The face of the Leclercia toxin CcdB considered here poses a mixed chemical problem. Flexible loops carrying lysines and an aspartate lie beside nonpolar strand and helix residues, so a binder has to satisfy charged groups while covering a greasy surface. The binder in this run was a nanobody, numbered sequentially along its chain rather than by an antibody scheme. All structures and binding outcomes here were computed predictions, with nothing measured in the lab.

Target sequence: MQFCVYRNKGKNKAYPYLLEVQSPLADDYLGAKLVIPLAKSDFFSSKIPERMFPLVVINGQQYRLITADIVAAPNELFGDKVADLRHQSDLIKGAIDFMFYGF

Starting nanobody: QVQLAETGGGLVQPGGARTLSCAASESILRFLLMGWYRQAPGKPRELVAEITRAGVTAYGDSLKGRFTISRDNAANTVNLQMNNLAPEDTALYYCNAFLWRSIRHFDYWGQGTQVTVSS

In silico complex, binder last:
């Protein structure tokens, strides 16, 4: 589901969660979905814009959207849904717009 | 075929430091992440450190602070700085590269480099 957060079943610990950003109109021809990975919030250089890497809360813990690493993830690597961020869709779209267009 | 080559292993005294380097046959920016794993005799292989394309790092338990992973884009290498080495750090250290491509994911492994911490 677009703007829902899933546990990453892949081996990497740096990206525990995957935020689905792919439009449902583009769903399911290829067995993969476009995601923004989430990482623990204390991880970045102070010179990177906060709007590009916004903070979200997942189960009481802060994570950053790693918008620069937007990627198609194989469907088999999606674990359980852990959050629904549709109420923050403007924040997420703003990060994508900043990354692609500089707004 | 992606090839990974580890260098920098060898014998080191307790409390010593060592830097491992992993060179890739392709651009390291192709991979979602690269990392270092280690395996001591009779133990399972374990994560030491990883670094993603965006520069996010993660470490194996209790290794943060002593071990630092970094990426050198100009040299096309991923490096592991190891400080304050102890005999329990003796292991074969492997470079790993990982990517997602469409419906598949791929792992590539180096041959490993031995680090031996003698008393």
């Amino acid at each position: 589901m677009q703007f829902c957060v899933y546990r990453n079943k892949g081996k990497n610990k740096a990206y525990p969660y995957l935020l689905e950003v792919q439009s449902p109109l583009a769903d399911d021809y290829l067995g993969a979905k476009l995601v923004i990975p989430l990482a623990k919030s204390d991880f970045f250089s102070s010179k990177i814009p906060e709007r590009m890497f916004p903070l979200v809360v997942i189960n009481g813990q802060q994570y950053r959207l790693i918008t620069a690493d937007i990627v198609a993830a194989p469907n088999e690597l999606f674990g359980d849904k852990v959050a629904d961020l549709r109420h923050q869709s403007d924040l997420i779209k703003g990060a994508i717009d900043f990354m692609f267009y500089g707004f | 075929q992606v090839q990974l080559a580890e260098t920098g292993g060898g014998l080191v005294q307790p409390g010593g430091a060592r830097t491992l380097s992993c060179a890739a046959s392709e651009s390291i920016l192709r991979f979602l992440l690269m990392g270092w794993y280690r395996q001591a005799p009779g133990k399972p292989r374990e994560l030491v450190a990883e670094i993603t394309r965006a520069g996010v790092t993660a470490y194996g338990d209790s290794l943060k602070g002593r071990f630092t992973i970094s990426r050198d884009n100009a040299a096309n290498t991923v490096n592991l700085q190891m400080n304050n080495l102890a005999p329990e750090d003796t292991a074969l250290y492997y470079c790993n590269a990982f990517l997602w491509r469409s419906i598949r994911h791929f792992d590539y492994w180096g041959q490993g480099t031995q680090v031996t911490v003698s008393s």

Each candidate was made from the current lead, initially this starting nanobody, and compared with it.

The first candidate combined E50->Y and T52->Y in CDR2. E50 had packed against the target's N12, K13 and A14, hydrogen bonding to the backbone of the latter two, while T52 hydrogen bonded to the target's Y15. The calculation strongly disfavored the pair and gave no reliable pose. Large rings probably could not reproduce those close polar contacts, though either substitution could have been responsible.

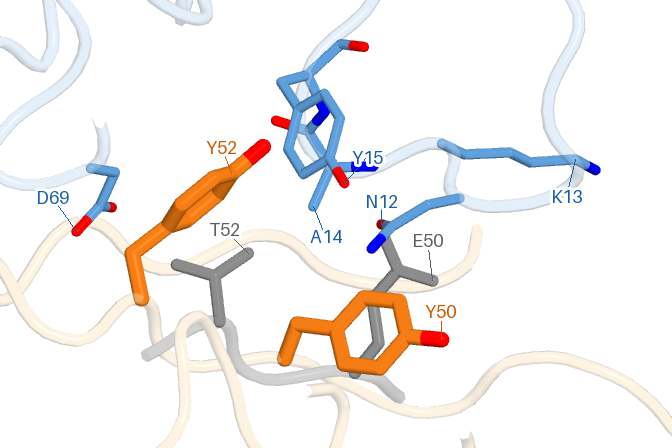
E50->Y and T52->Y near target N12, K13, A14 and Y15, with old side chains gray, new ones orange and target residues blue. Only one of the repeated predictions is pictured each time, with dashes for its possible hydrogen bonds; the discussion ignores those that don't recur across predictions.

Next came L32->I in CDR1 with R53->K in CDR2. L32 had rested against the target's D69, and R53 formed a salt bridge with it. This was expected to hurt badly, and the complex could not be placed with confidence. Both changes were conservative, but altered branching and a shorter cation may together have disturbed the fit around that aspartate.

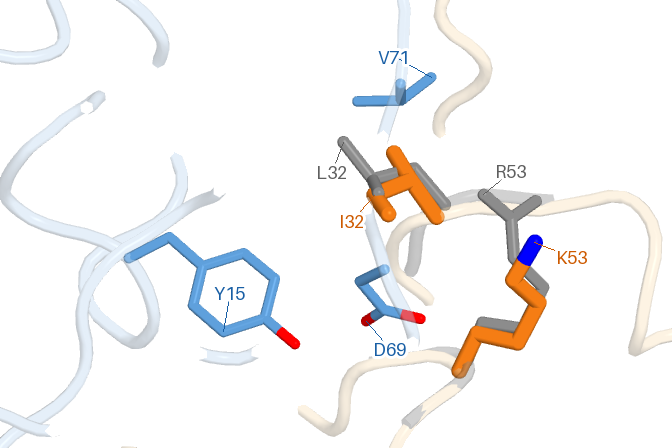
L32->I and R53->K near target Y15, D69 and V71.

R101->P changed a CDR3 residue with no consistent target contact. It was disfavored by the calculation, and no dependable pose emerged. Lost contacts could not explain that, but proline restricts the backbone and may have distorted the loop.

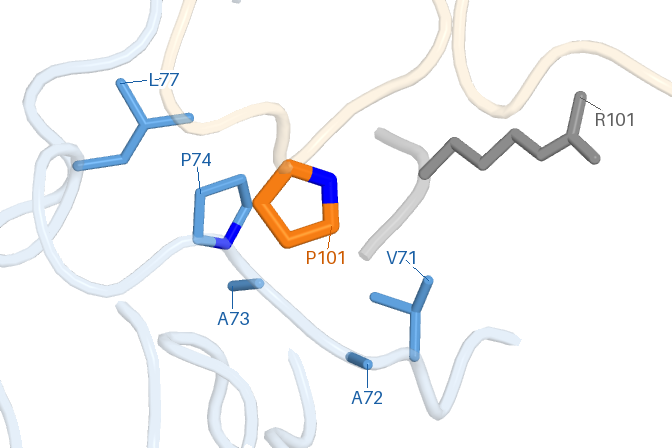
R101->P overlaid on the earlier pose, near target V71, P74 and L77.

Another CDR3 candidate paired W100->V with I103->F. W100 had covered the target's nonpolar patch of L18, V71, A73, P74 and L77, and I103 lay against target L30 and G31. The calculation came out heavily against it, leaving the binding mode uncertain. Valine was probably too small for the patch, although the bulkier phenylalanine may also have interfered.

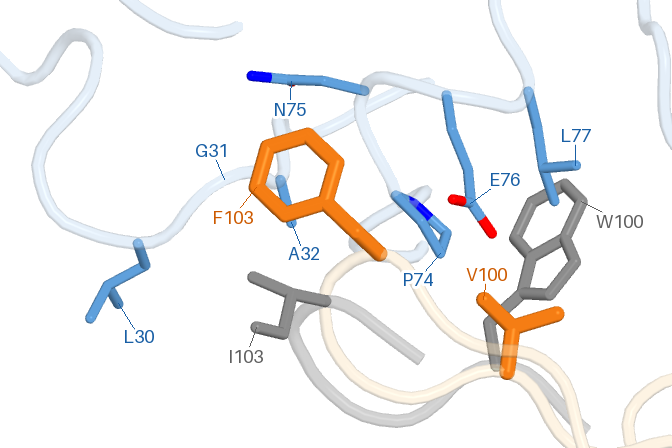
W100->V and I103->F overlaid on the earlier pose, near target L30, G31, P74 and L77.

F106->Y added a hydroxyl to a CDR3 residue that made no lasting contact with the target. The calculation was essentially indifferent, and the lead stayed as it was. The tyrosine did not engage the target either.

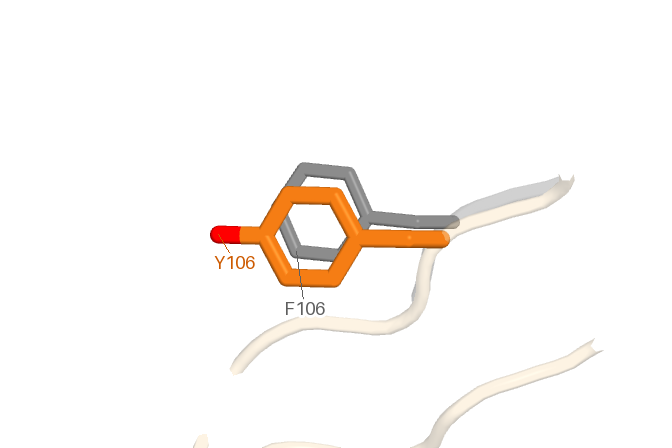
F106->Y, with no target residue close enough to draw.

R53->K was then tried alone, replacing the arginine paired with target D69. It was expected neither to help nor to hurt, and was not kept. The lysine only grazed D69, so the salt bridge seemed dispensable here. That pointed to L32->I, or the combination, as the trouble in the earlier pair.

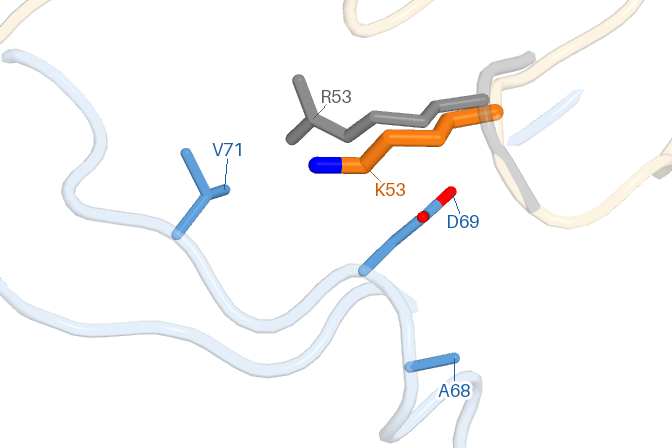
R53->K near target A68, D69 and V71.

W100->S put a small polar residue in place of the ring covering the target's nonpolar patch. This was strongly disfavored, with no credible pose. As a single substitution, it supported the inference that binder position 100 needed a large side chain to bury that surface.

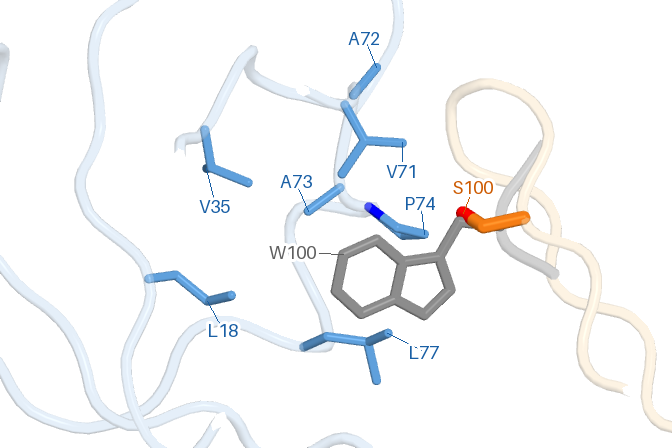
W100->S overlaid on the earlier pose, near target L18, V71, A73, P74 and L77.

L33->I altered the CDR1 residue lying against the target's N12. The calculation favored it, and it became the current lead. Isoleucine still packed on N12, but its neighbors shifted: binder L32 reached target Y15, and framework Y37 gained a hydrogen bond to target K11 as binder F98 lost contact with that lysine. Branching nearer the backbone may have seated the target's loop better.

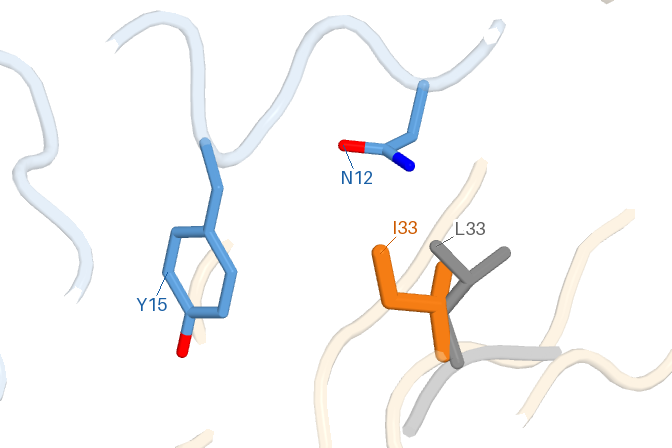
L33->I near target N12 and Y15.

On that background, A54->K in CDR2 was combined with S102->V in CDR3. A54 had made a backbone hydrogen bond to target D69, while S102 only brushed target A32, A72 and P74. The pair was expected to hurt severely, and no pose could be trusted. Lysine beside an aspartate looks attractive on paper, but either larger side chain may have lacked room.

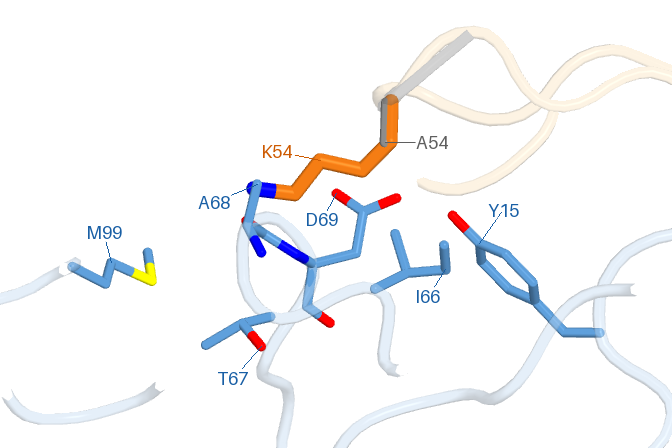
A54->K overlaid on the earlier pose, near target Y15, I66 and D69.

L32->N made a polar residue of the leucine now packed on target Y15 and D69. The calculation disfavored it. Asparagine hardly reached either residue. Binder E50 gained a hydrogen bond to target N12, but the backbone bonds from binder A54 to target D69 and binder Y59 to target K13 disappeared, as did W100's contact with target P74. Leucine's shape and nonpolar bulk probably helped hold the surrounding interface in place.

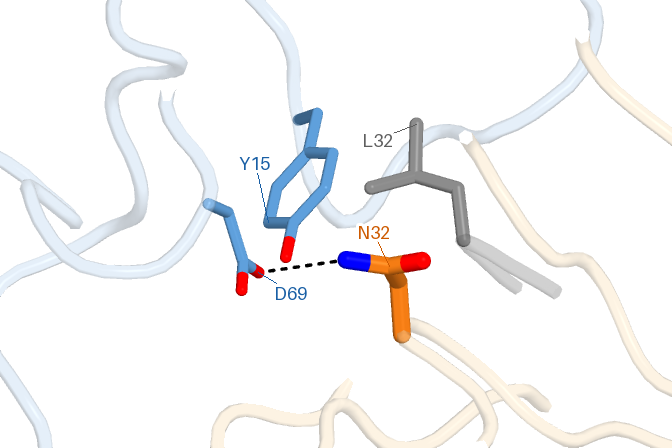
L32->N near target Y15 and D69.

The next candidate joined I33->V, at the contact with target N12, to A54->Y, at the backbone bond to target D69. These substitutions were expected to hurt. Valine kept the N12 contact, and tyrosine spread over target F53, I66, A68 and D69. However, binder V56 lost target I66, and binder Y59 lost its backbone bond to K13. The ring may have displaced existing packing, though the smaller valine could share the blame.

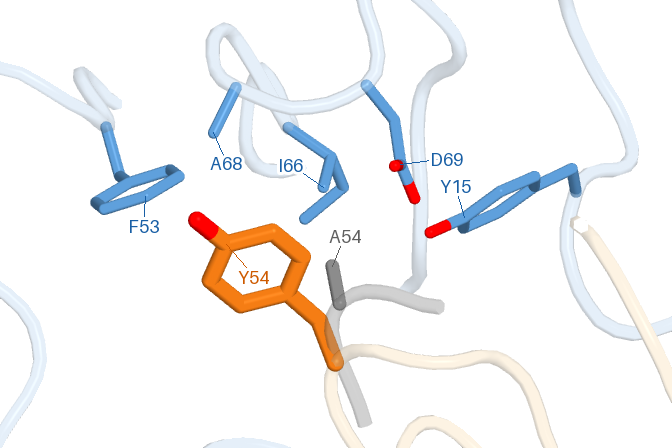
A54->Y near target F53, I66, A68 and D69.

H105->F replaced a CDR3 histidine that hydrogen bonded to target E76 and packed on L77. It too was disfavored by the calculation. Phenylalanine sat against target P74 instead, binder I103 moved from target G31 to A32, and W100 lost target L18. Without a polar ring to anchor it at the glutamate, the loop apparently slid.

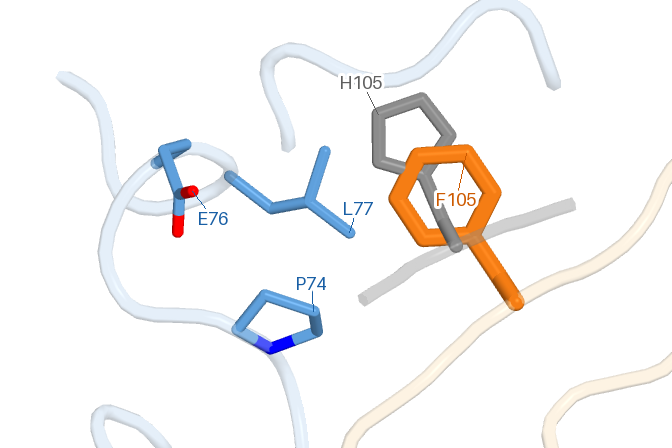
H105->F near target P74, E76 and L77.

W100->Y was then paired with F106->Y, changing the ring on the target's nonpolar patch and a residue with no steady contact. The calculation favored this candidate, which took over as the current lead. Y100 covered target V71, A73, P74 and L77 but not L18, while Y106 stayed off the interface. Tyrosine was evidently large enough for the patch. The earlier neutral result for F106->Y hinted that position 100 mattered more, but the contacts did not explain the gain.

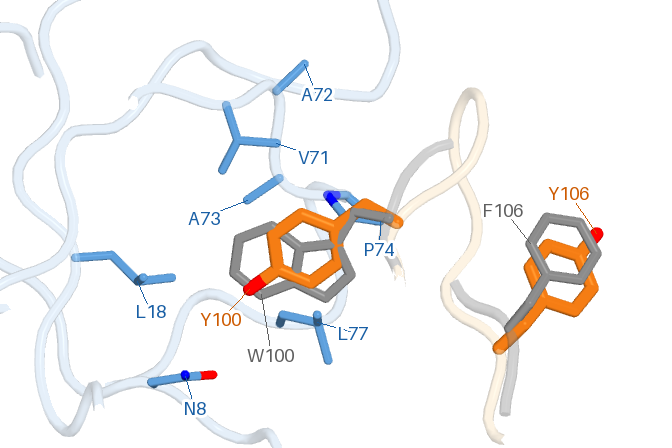
W100->Y and F106->Y, with target L18, V71, A73, P74 and L77.

I33->L restored the original residue against target N12, alongside Y59->F in CDR2, where the backbone had hydrogen bonded to target K13. This was expected to hurt a great deal. L33 still met N12, but F59 scarcely touched K13. Binder Y37 let go of target K11, F98 returned to it, and E50 lost its packing on target A14. The exchange at K11 reversed the one seen with L33->I, suggesting that position 33 controlled it, though losing the tyrosine hydroxyl may have added to the cost.

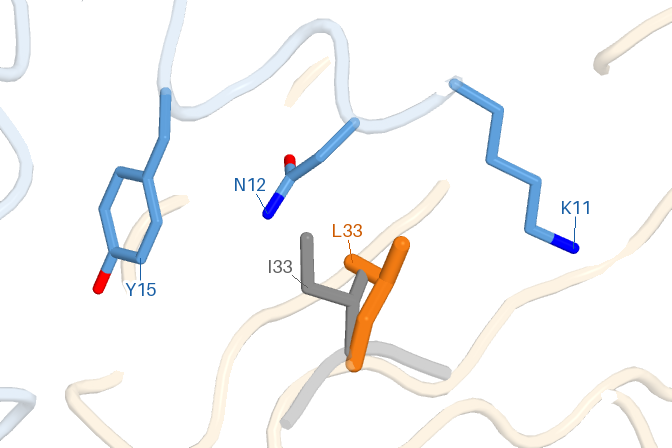
I33->L near target K11, N12 and Y15.

E50->D came with I103->Q. E50 had hydrogen bonded to target N12 and the backbone of K13 and A14, and I103 lay on target G31. The calculation strongly disfavored them and settled on no convincing pose. Aspartate keeps the charge but may have been too short to reach the backbone. The polar glutamine was not tested separately.

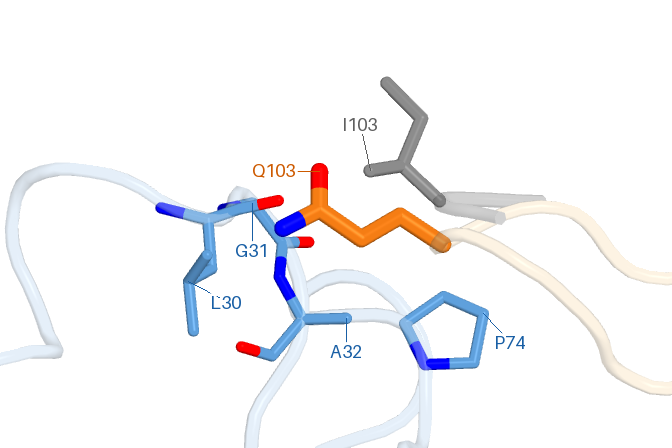
I103->Q overlaid on the earlier pose, near target L30, G31 and A32.

R53->K reappeared with D107->L in CDR3, changing the binder's salt-bridge partners for target D69 and K11, respectively. The pair was expected to do serious harm, and its pose was unresolved. Since R53->K alone had been neutral in the starting design, removing the acid beside K11 was the likelier cause.

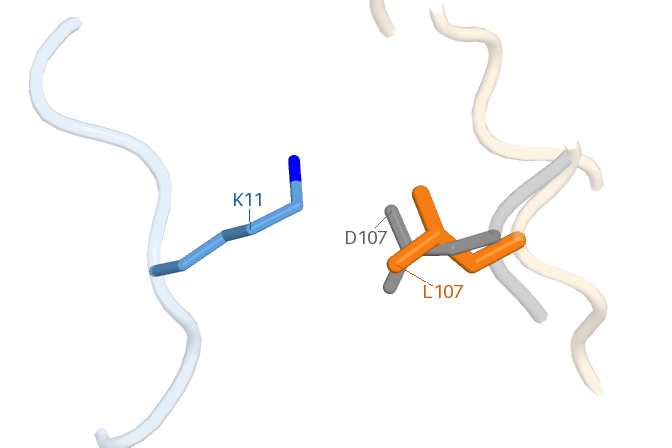
D107->L overlaid on the earlier pose, near target K11.

F98->E and Y100->W were tried together in CDR3. F98 had been packing on target N12, and Y100 on the nonpolar patch. Favored by the calculation, this candidate became the current lead. E98 formed a salt bridge with target K11, and framework W109 also packed on that lysine. W100 reached target N8 and L18 while keeping V71, A73 and L77, though not P74. Another acid beside K11 was a plausible source of the gain, but the restored tryptophan prevented a clean attribution.

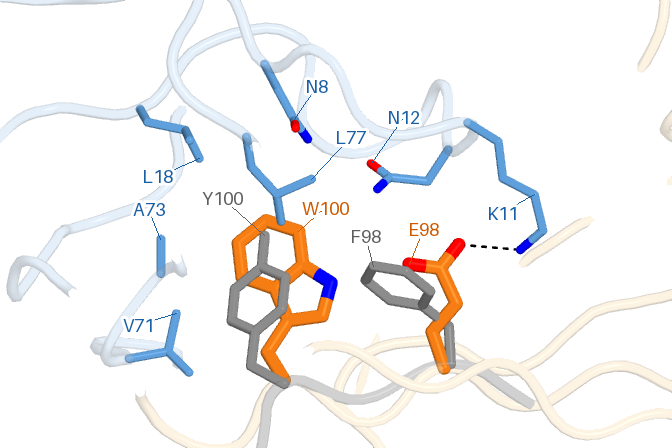
F98->E and Y100->W near target N8, K11, L18, V71 and L77.

R101->P was revisited with H105->D. R101 had no stable contact, whereas H105 engaged target E76 and L77. The combination was expected to hurt, and was dropped. Proline packed on target V71 and L77, but D105 had no steady partner, and W100 lost target L18, A73 and L77. Proline may have pulled the tryptophan off its patch, and the aspartate may have been repelled by E76.

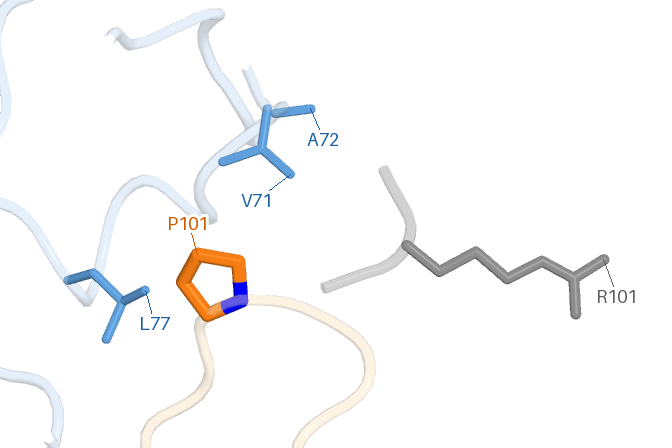
R101->P near target V71, A72 and L77, with the old binder overlaid on the new pose.

The best design overall therefore carried L33->I, F98->E and F106->Y, with tryptophan back at position 100. The calculation favored it over the starting nanobody by a wide margin and modelled its interface with confidence.

Final nanobody: QVQLAETGGGLVQPGGARTLSCAASESILRFLIMGWYRQAPGKPRELVAEITRAGVTAYGDSLKGRFTISRDNAANTVNLQMNNLAPEDTALYYCNAELWRSIRHYDYWGQGTQVTVSS

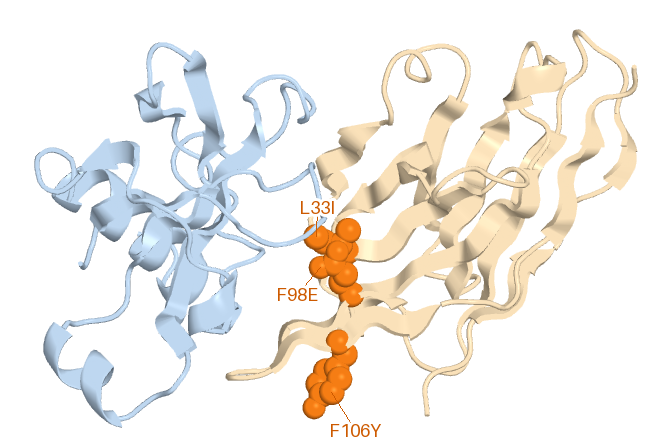
The final complex, with the target pale blue, the binder pale orange and side chains that differ from the start as orange spheres.

For this target, the predictions favored a binder that surrounded the lysine-bearing loop with suitable partners. Binder acids at 98 and 107 met target K11, supported by Y37, N96 and W109, while binder D61 paired with target K13. Glutamate at binder position 50 reached the loop's backbone, threonine at 52 bonded to target Y15, and isoleucine was preferred at 33, against target N12.

On the nonpolar patch around target V71, A73 and L77, the predictions favored a large aromatic at binder position 100, either tryptophan or tyrosine, with histidine at 105 bonding to target E76. Near target Y15 and D69, they favored keeping binder L32 and a small residue at 54, while position 53 accepted arginine or, as a lone change, lysine. The things to avoid were a small side chain at 100, proline at 101, and asparagine at 32 or phenylalanine at 105. Replacing the acids at 50 or 107 and enlarging 54 also looked risky, although that evidence came only from paired substitutions.